A nanobody against bacterial ribosomal protein bS20

How does a binder grip a helical surface where greasy side chains lie among charges of both signs? It has to cover the hydrocarbon without stranding a charge or facing it with a like one. That is the problem posed by this site on bS20, a protein of the bacterial small ribosomal subunit. The structures and outcomes here all come from a model's predictions, and none is measured in an experiment.

The target sequence is: MPLHGSAAKRHRQSEKRRLRNKMVKTRVRSSTRRFLEFVDEKAGEEAQNQYREVSSLLDRAVSKGVLHKNTAARKKRRLHKMLVSLR

The starting nanobody is: QVQLVESGGGSVQAGGSLRLSCVASGDTLIIYRMGWFRQAPGKEREGVAALRTARGRTYYADSVKGRFTVSLDNAKNTVYLQMNSLKPEDTALYYCAAGVNTSDDDLDPENYEYWGQGTQVTVSA

Residues are numbered sequentially along each chain, with no antibody scheme. The target offers an acidic group, E37, D40 and E41, a basic group, R74, K75 and R78, and the hydrophobic L36, V39, L79 and M82. The binder meets them with three loops, CDR1, CDR2 and CDR3. Each mutant is built on the best design so far and compared with it. Mutations always refer to the binder.

We begin with L29->S/I30->Q in CDR1, which is predicted to diminish binding. Binder L29 originally rests against target R29, T32 and K75, and I30 against R78 and L79. The mutant has no reliable pose, so its contacts are unknown. Two polar replacements plausibly give up hydrophobic packing, though we cannot tell which matters more.

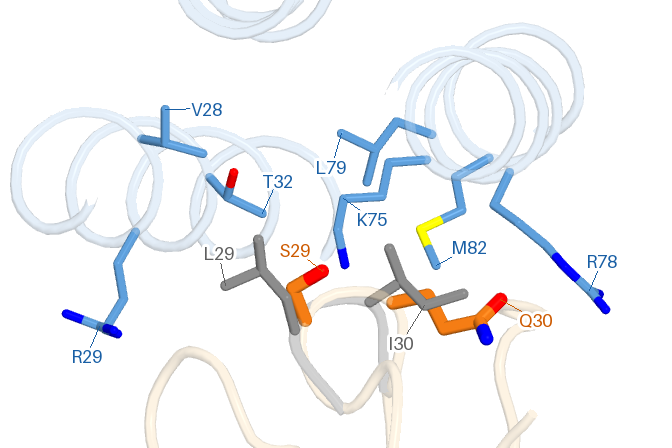
L29->S/I30->Q laid onto the earlier pose near target R29, T32, K75, R78 and L79, with old side chains gray, new ones orange and target residues blue. In every panel, a dashed line is a polar contact in that particular model; the text counts only contacts that most of the models share.

I30->Y/D104->M, in CDR1 and CDR3, leaves the ranking about where it is. A large ring replaces the isoleucine beside target R78 and L79, and methionine cannot keep the aspartate's salt bridge to target K42. The model places this mutant with little confidence, so we cannot say whether both changes are mild or offset each other. We stay with the starting design.

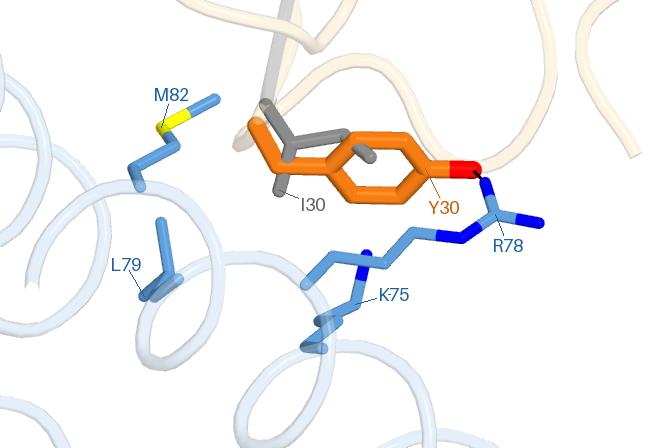
I30->Y with target K75, R78, L79 and M82.

I30->L/V100->Y, again in CDR1 and CDR3, brings a large predicted gain. Leucine keeps the contacts with target R78 and L79 and adds K75. Where valine only grazes target R78 and M82, tyrosine lies against both. Lysine and arginine have long hydrocarbon stems, so covering them, along with the methionine, is a reasonable explanation. The two mutations share the credit and are both carried forward.

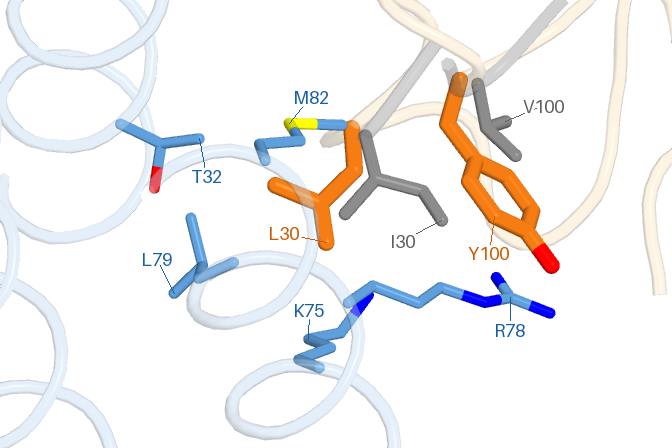
I30->L/V100->Y with target T32, K75, R78, L79 and M82.

Y100->L, in CDR3, ranks lower. Leucine still touches target R78 but loses M82. This single change shows that tyrosine contributes in its own right. Since neither valine nor leucine engages the methionine well, the site seems to need the reach and flat face of a ring. Tyrosine stays.

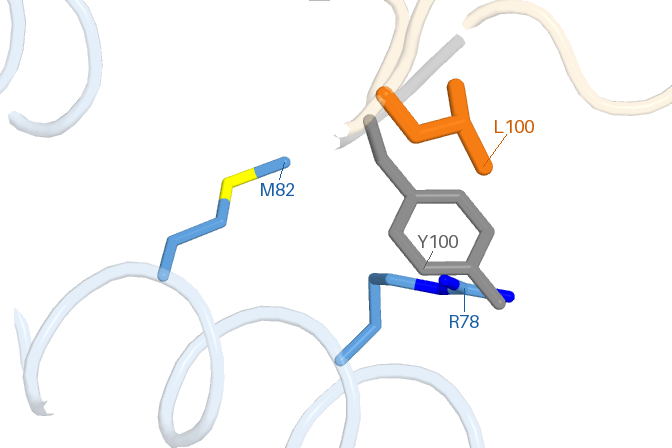
Y100->L with target R78 and M82.

With Y32->H/D104->K, in CDR1 and CDR3, the binder is far less likely to bind, by the model. Binder Y32 sits against target V39 and D40, and histidine offers a smaller, more polar ring. Lysine at 104 would turn an attraction to target K42 into a meeting of like charges. Either could hurt, and there is no dependable pose to help us choose.

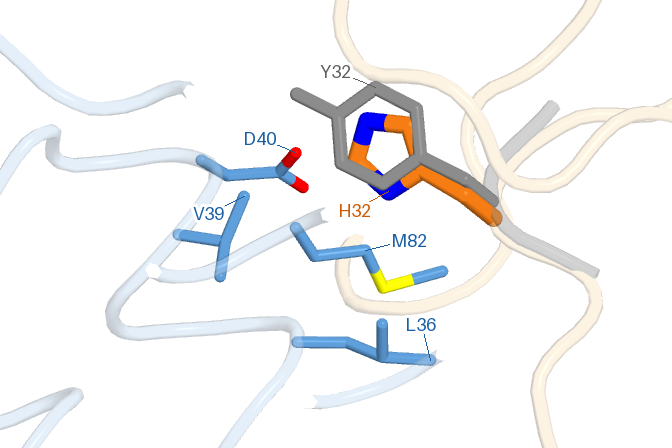
Y32->H with target L36, V39, D40 and M82.

L29->Y/Y32->D, both in CDR1, is computed to be strongly unfavorable. The leucine that fits against target R29 and T32 becomes a bulkier ring, while the ring beside target V39 and D40 becomes a short acid. The pose is again uncertain. Crowding at 29 and repulsion from D40 are both plausible, but remain inferences.

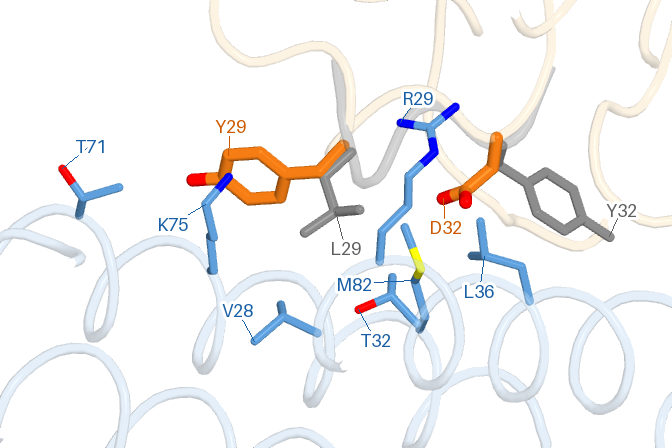
L29->Y/Y32->D laid onto the earlier pose near target R29, T32, L36, K75 and M82.

D27->E/R55->N, in CDR1 and CDR2, gives a predicted loss. In the best design so far, binder D27 pairs with target K75 and R78, whereas the longer glutamate pairs with R74. Binder R55 forms salt bridges to target E37 and E41, and asparagine trades these for a hydrogen bond to D40. Weaker charge pairing probably explains the result, although we cannot divide it between the mutations.

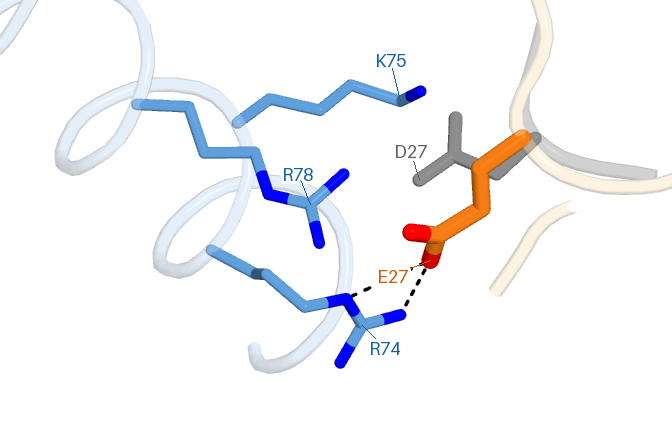
D27->E with target R74, K75 and R78.

A54->V, in CDR2, makes no appreciable difference to predicted binding. Valine keeps alanine's contacts with target L36 and E37 and reaches D40, while binder Y32 picks up target M82. There is evidently room for a little more bulk, but extra contacts need not improve a design. We keep alanine.

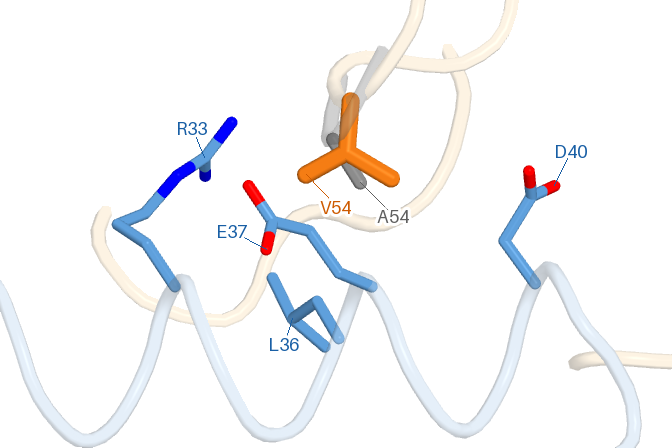
A54->V with target R33, L36, E37 and D40.

Y32->F, in CDR1, is predicted to boost binding. The ring stays against target V39 and D40 and now also meets M82. Tyrosine donates a hydrogen bond to D40 in the starting design, but that bond is already absent from the best design so far. Removing the hydroxyl may therefore spare an unpaired polar group and let the ring settle among hydrophobic neighbors. Phenylalanine is carried forward.

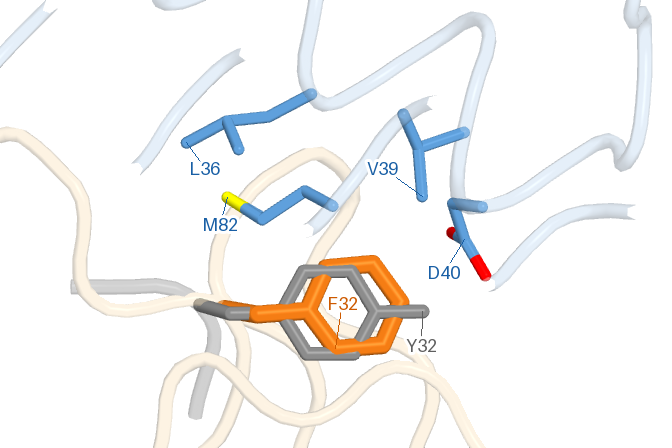
Y32->F with target L36, V39, D40 and M82.

N101->S/E110->R, both in CDR3, ranks higher. Neither position touches the target consistently, before or after, and binder Y114 loses its hydrogen bond to target R78. The contacts do not explain this result. A change in loop shape or overall charge is possible, but that is conjecture. Both mutations join the best design so far.

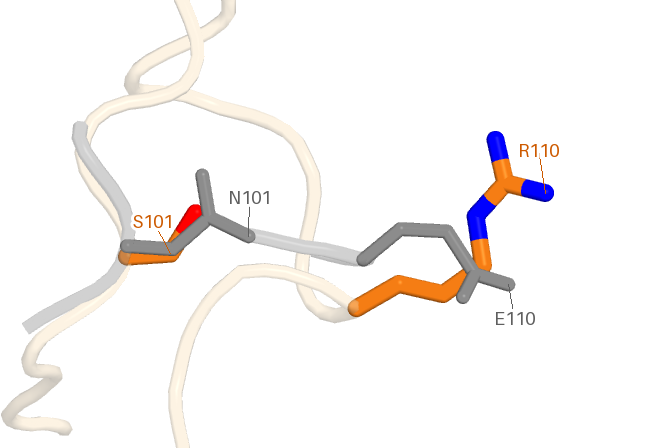
N101->S/E110->R, with no target residue close enough to be drawn.

For T28->I/T102->V, in CDR1 and CDR3, the prediction is essentially unchanged. Position 28 has no lasting target contact with either side chain. Binder T102 lies against target V39 and M82 and forms a hydrogen bond to S85. Valine, almost the same shape, touches all three without that bond, which may be why little changes. Neither mutation is kept.

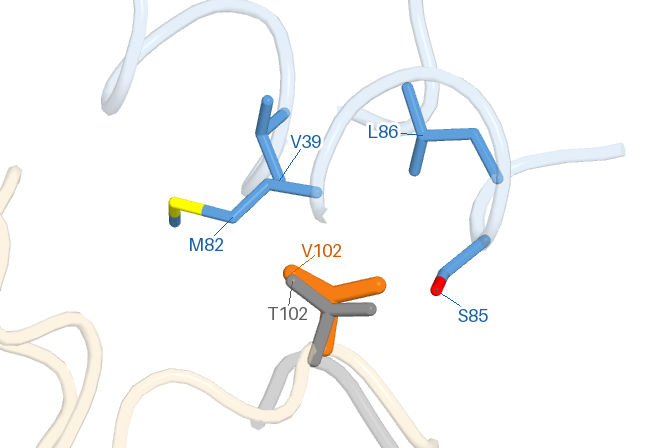
T102->V with target V39, M82, S85 and L86.

R57->P, in CDR2, produces a large predicted loss. Arginine forms a salt bridge with target D40, while proline hardly reaches it. Losing the charge pair is the natural explanation, but proline also constrains the backbone and removes an amide hydrogen, so some of the cost may come from the loop itself. Arginine stays.

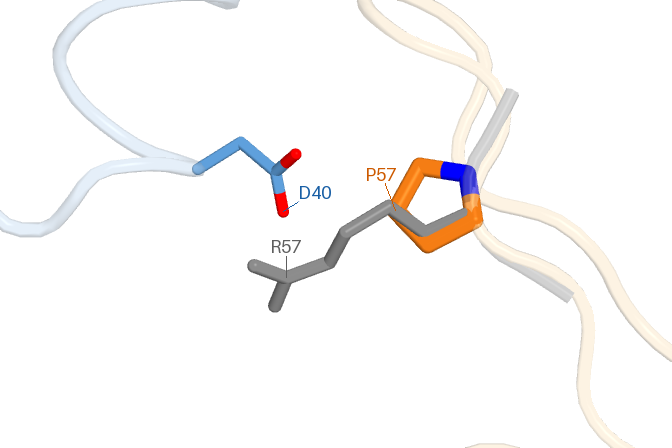
R57->P with target D40.

I31->K/A54->V, in CDR1 and CDR2, ranks far lower. Beforehand, binder I31 only brushes target L36, and A54 sits against L36 and E37. Afterwards, the model finds no trustworthy pose. Valine alone is neutral in an earlier background, so suspicion falls on the lysine, which may bring a charge into hydrophobic surroundings or disturb its own loop.

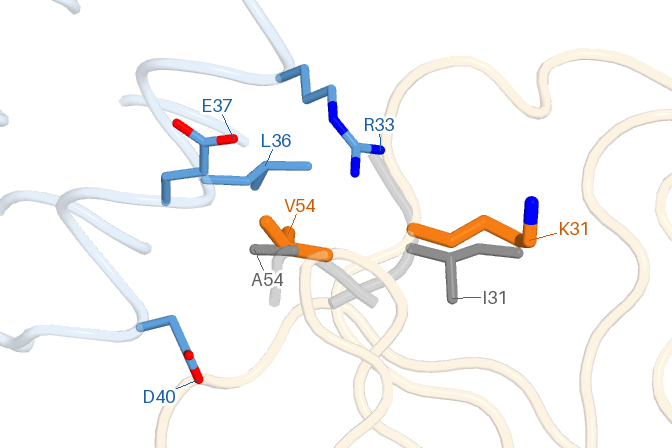
I31->K/A54->V with target R33, L36, E37 and D40.

T102->V on its own, in CDR3, is computed to be about neutral. Once more, valine covers target V39, M82 and S85 and gives up the hydrogen bond to the serine. With position 28 untouched, we can infer that a small branched shape serves here with or without the hydroxyl. Threonine remains.

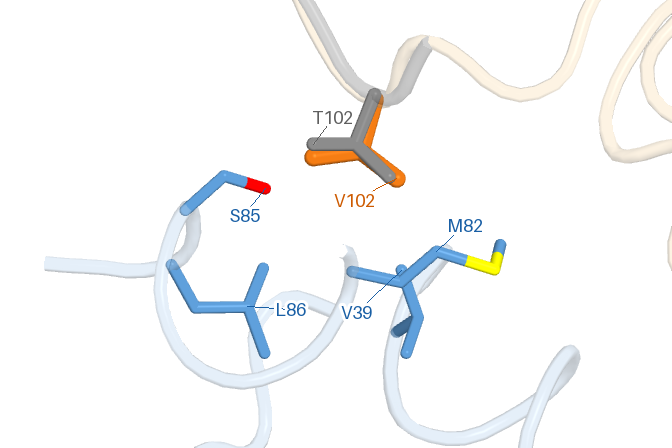
T102->V with target V39, M82, S85 and L86.

R52->F/R57->Y, both in CDR2, is predicted to diminish binding sharply. Both arginines form salt bridges with target D40, and R52 also lies against it. Aromatic rings supply bulk but no positive charge, and the mutant cannot be placed with confidence. Together with the proline result, this suggests that D40 needs cationic partners, although R52 is never changed alone.

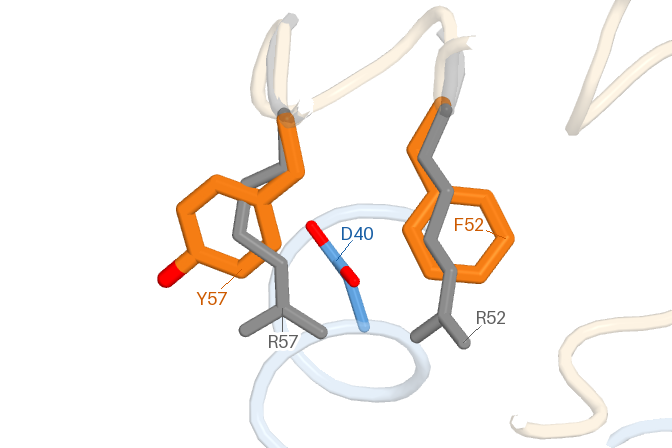
R52->F/R57->Y laid onto the earlier pose beside target D40.

L29->I/I31->M, both in CDR1, makes the design much less likely to bind, by the model. Isoleucine meets target R29 and T32 just as leucine does, and methionine at 31 still only skims target L36. Binder Y114 even regains its hydrogen bond to target R78. These contacts leave the drop unexplained, though altered branching might affect how the loop folds.

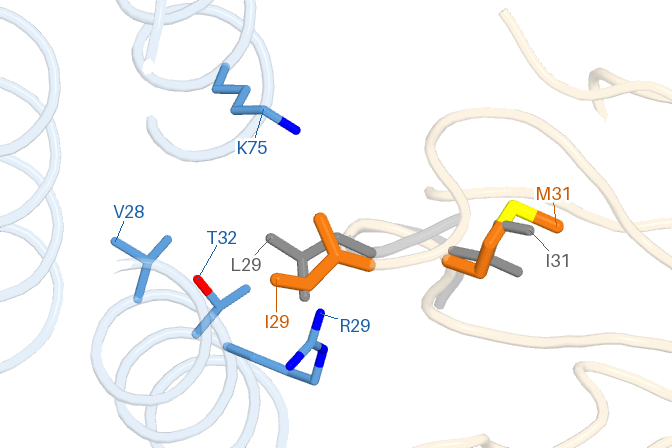
L29->I/I31->M with target V28, R29, T32 and K75.

D105->G, in CDR3, yields neither a clear predicted gain nor a loss. Neither residue makes a persistent contact with the target, so the charge and side chain here appear dispensable. The mutation is not carried forward.

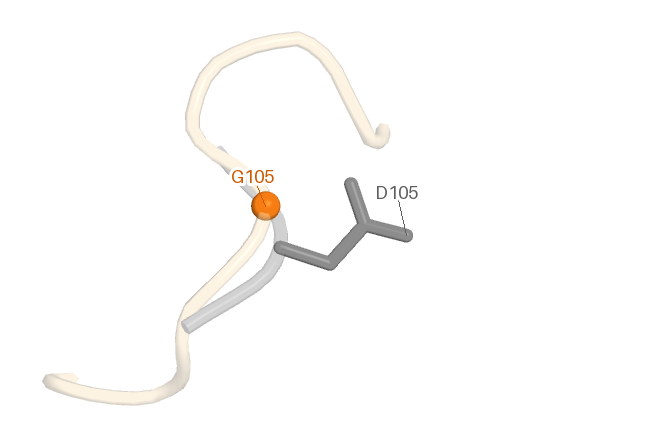
D105->G, with no target residue close enough to be drawn.

The best design overall carries I30->L/Y32->F/V100->Y/N101->S/E110->R. It ranks far higher than the start, and the model is moderately confident of its interface.

Its sequence is: QVQLVESGGGSVQAGGSLRLSCVASGDTLLIFRMGWFRQAPGKEREGVAALRTARGRTYYADSVKGRFTVSLDNAKNTVYLQMNSLKPEDTALYYCAAGYSTSDDDLDPRNYEYWGQGTQVTVSA

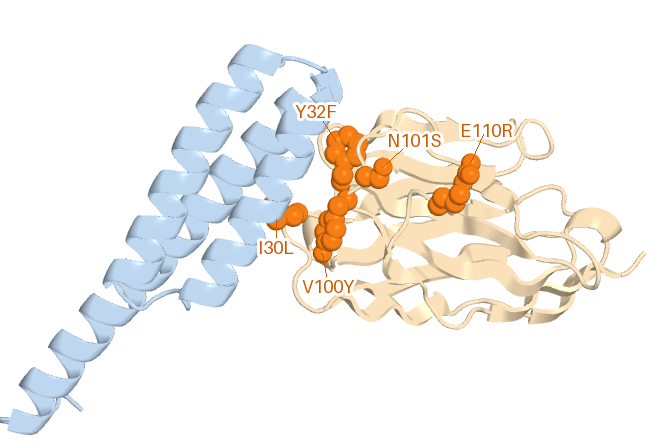
The whole final complex, with the target pale blue, the binder pale orange and the side chains that differ from the start as orange spheres.

So what does this target want? The predictions favor hydrophobic packing flanked by matched charges. The clearest preferences are aromatic: phenylalanine at binder 32, against target V39 and D40, and tyrosine at 100, which covers target R78 and M82 and, in the final model, forms a hydrogen bond to R78. Leucine at 30 covers target K75, R78 and L79, though its benefit is seen only alongside Y100. Small side chains suffice at 54 and 102. S101 and R110 are favored as a pair, for reasons the contacts do not reveal.

For the charges, the predictions favor keeping binder R52 and R57 against target D40, R55 against E37 and E41, and D27 against R74 and K75. Binder D104 pairs with target K42, with weaker evidence that it is needed. They argue against removing the CDR2 arginines, putting leucine at 100, or placing polar and charged residues at 29 through 32. That last warning rests on double mutants, but even a conservative swap at both L29 and I31 brings a large predicted loss, so those two are best left as they are.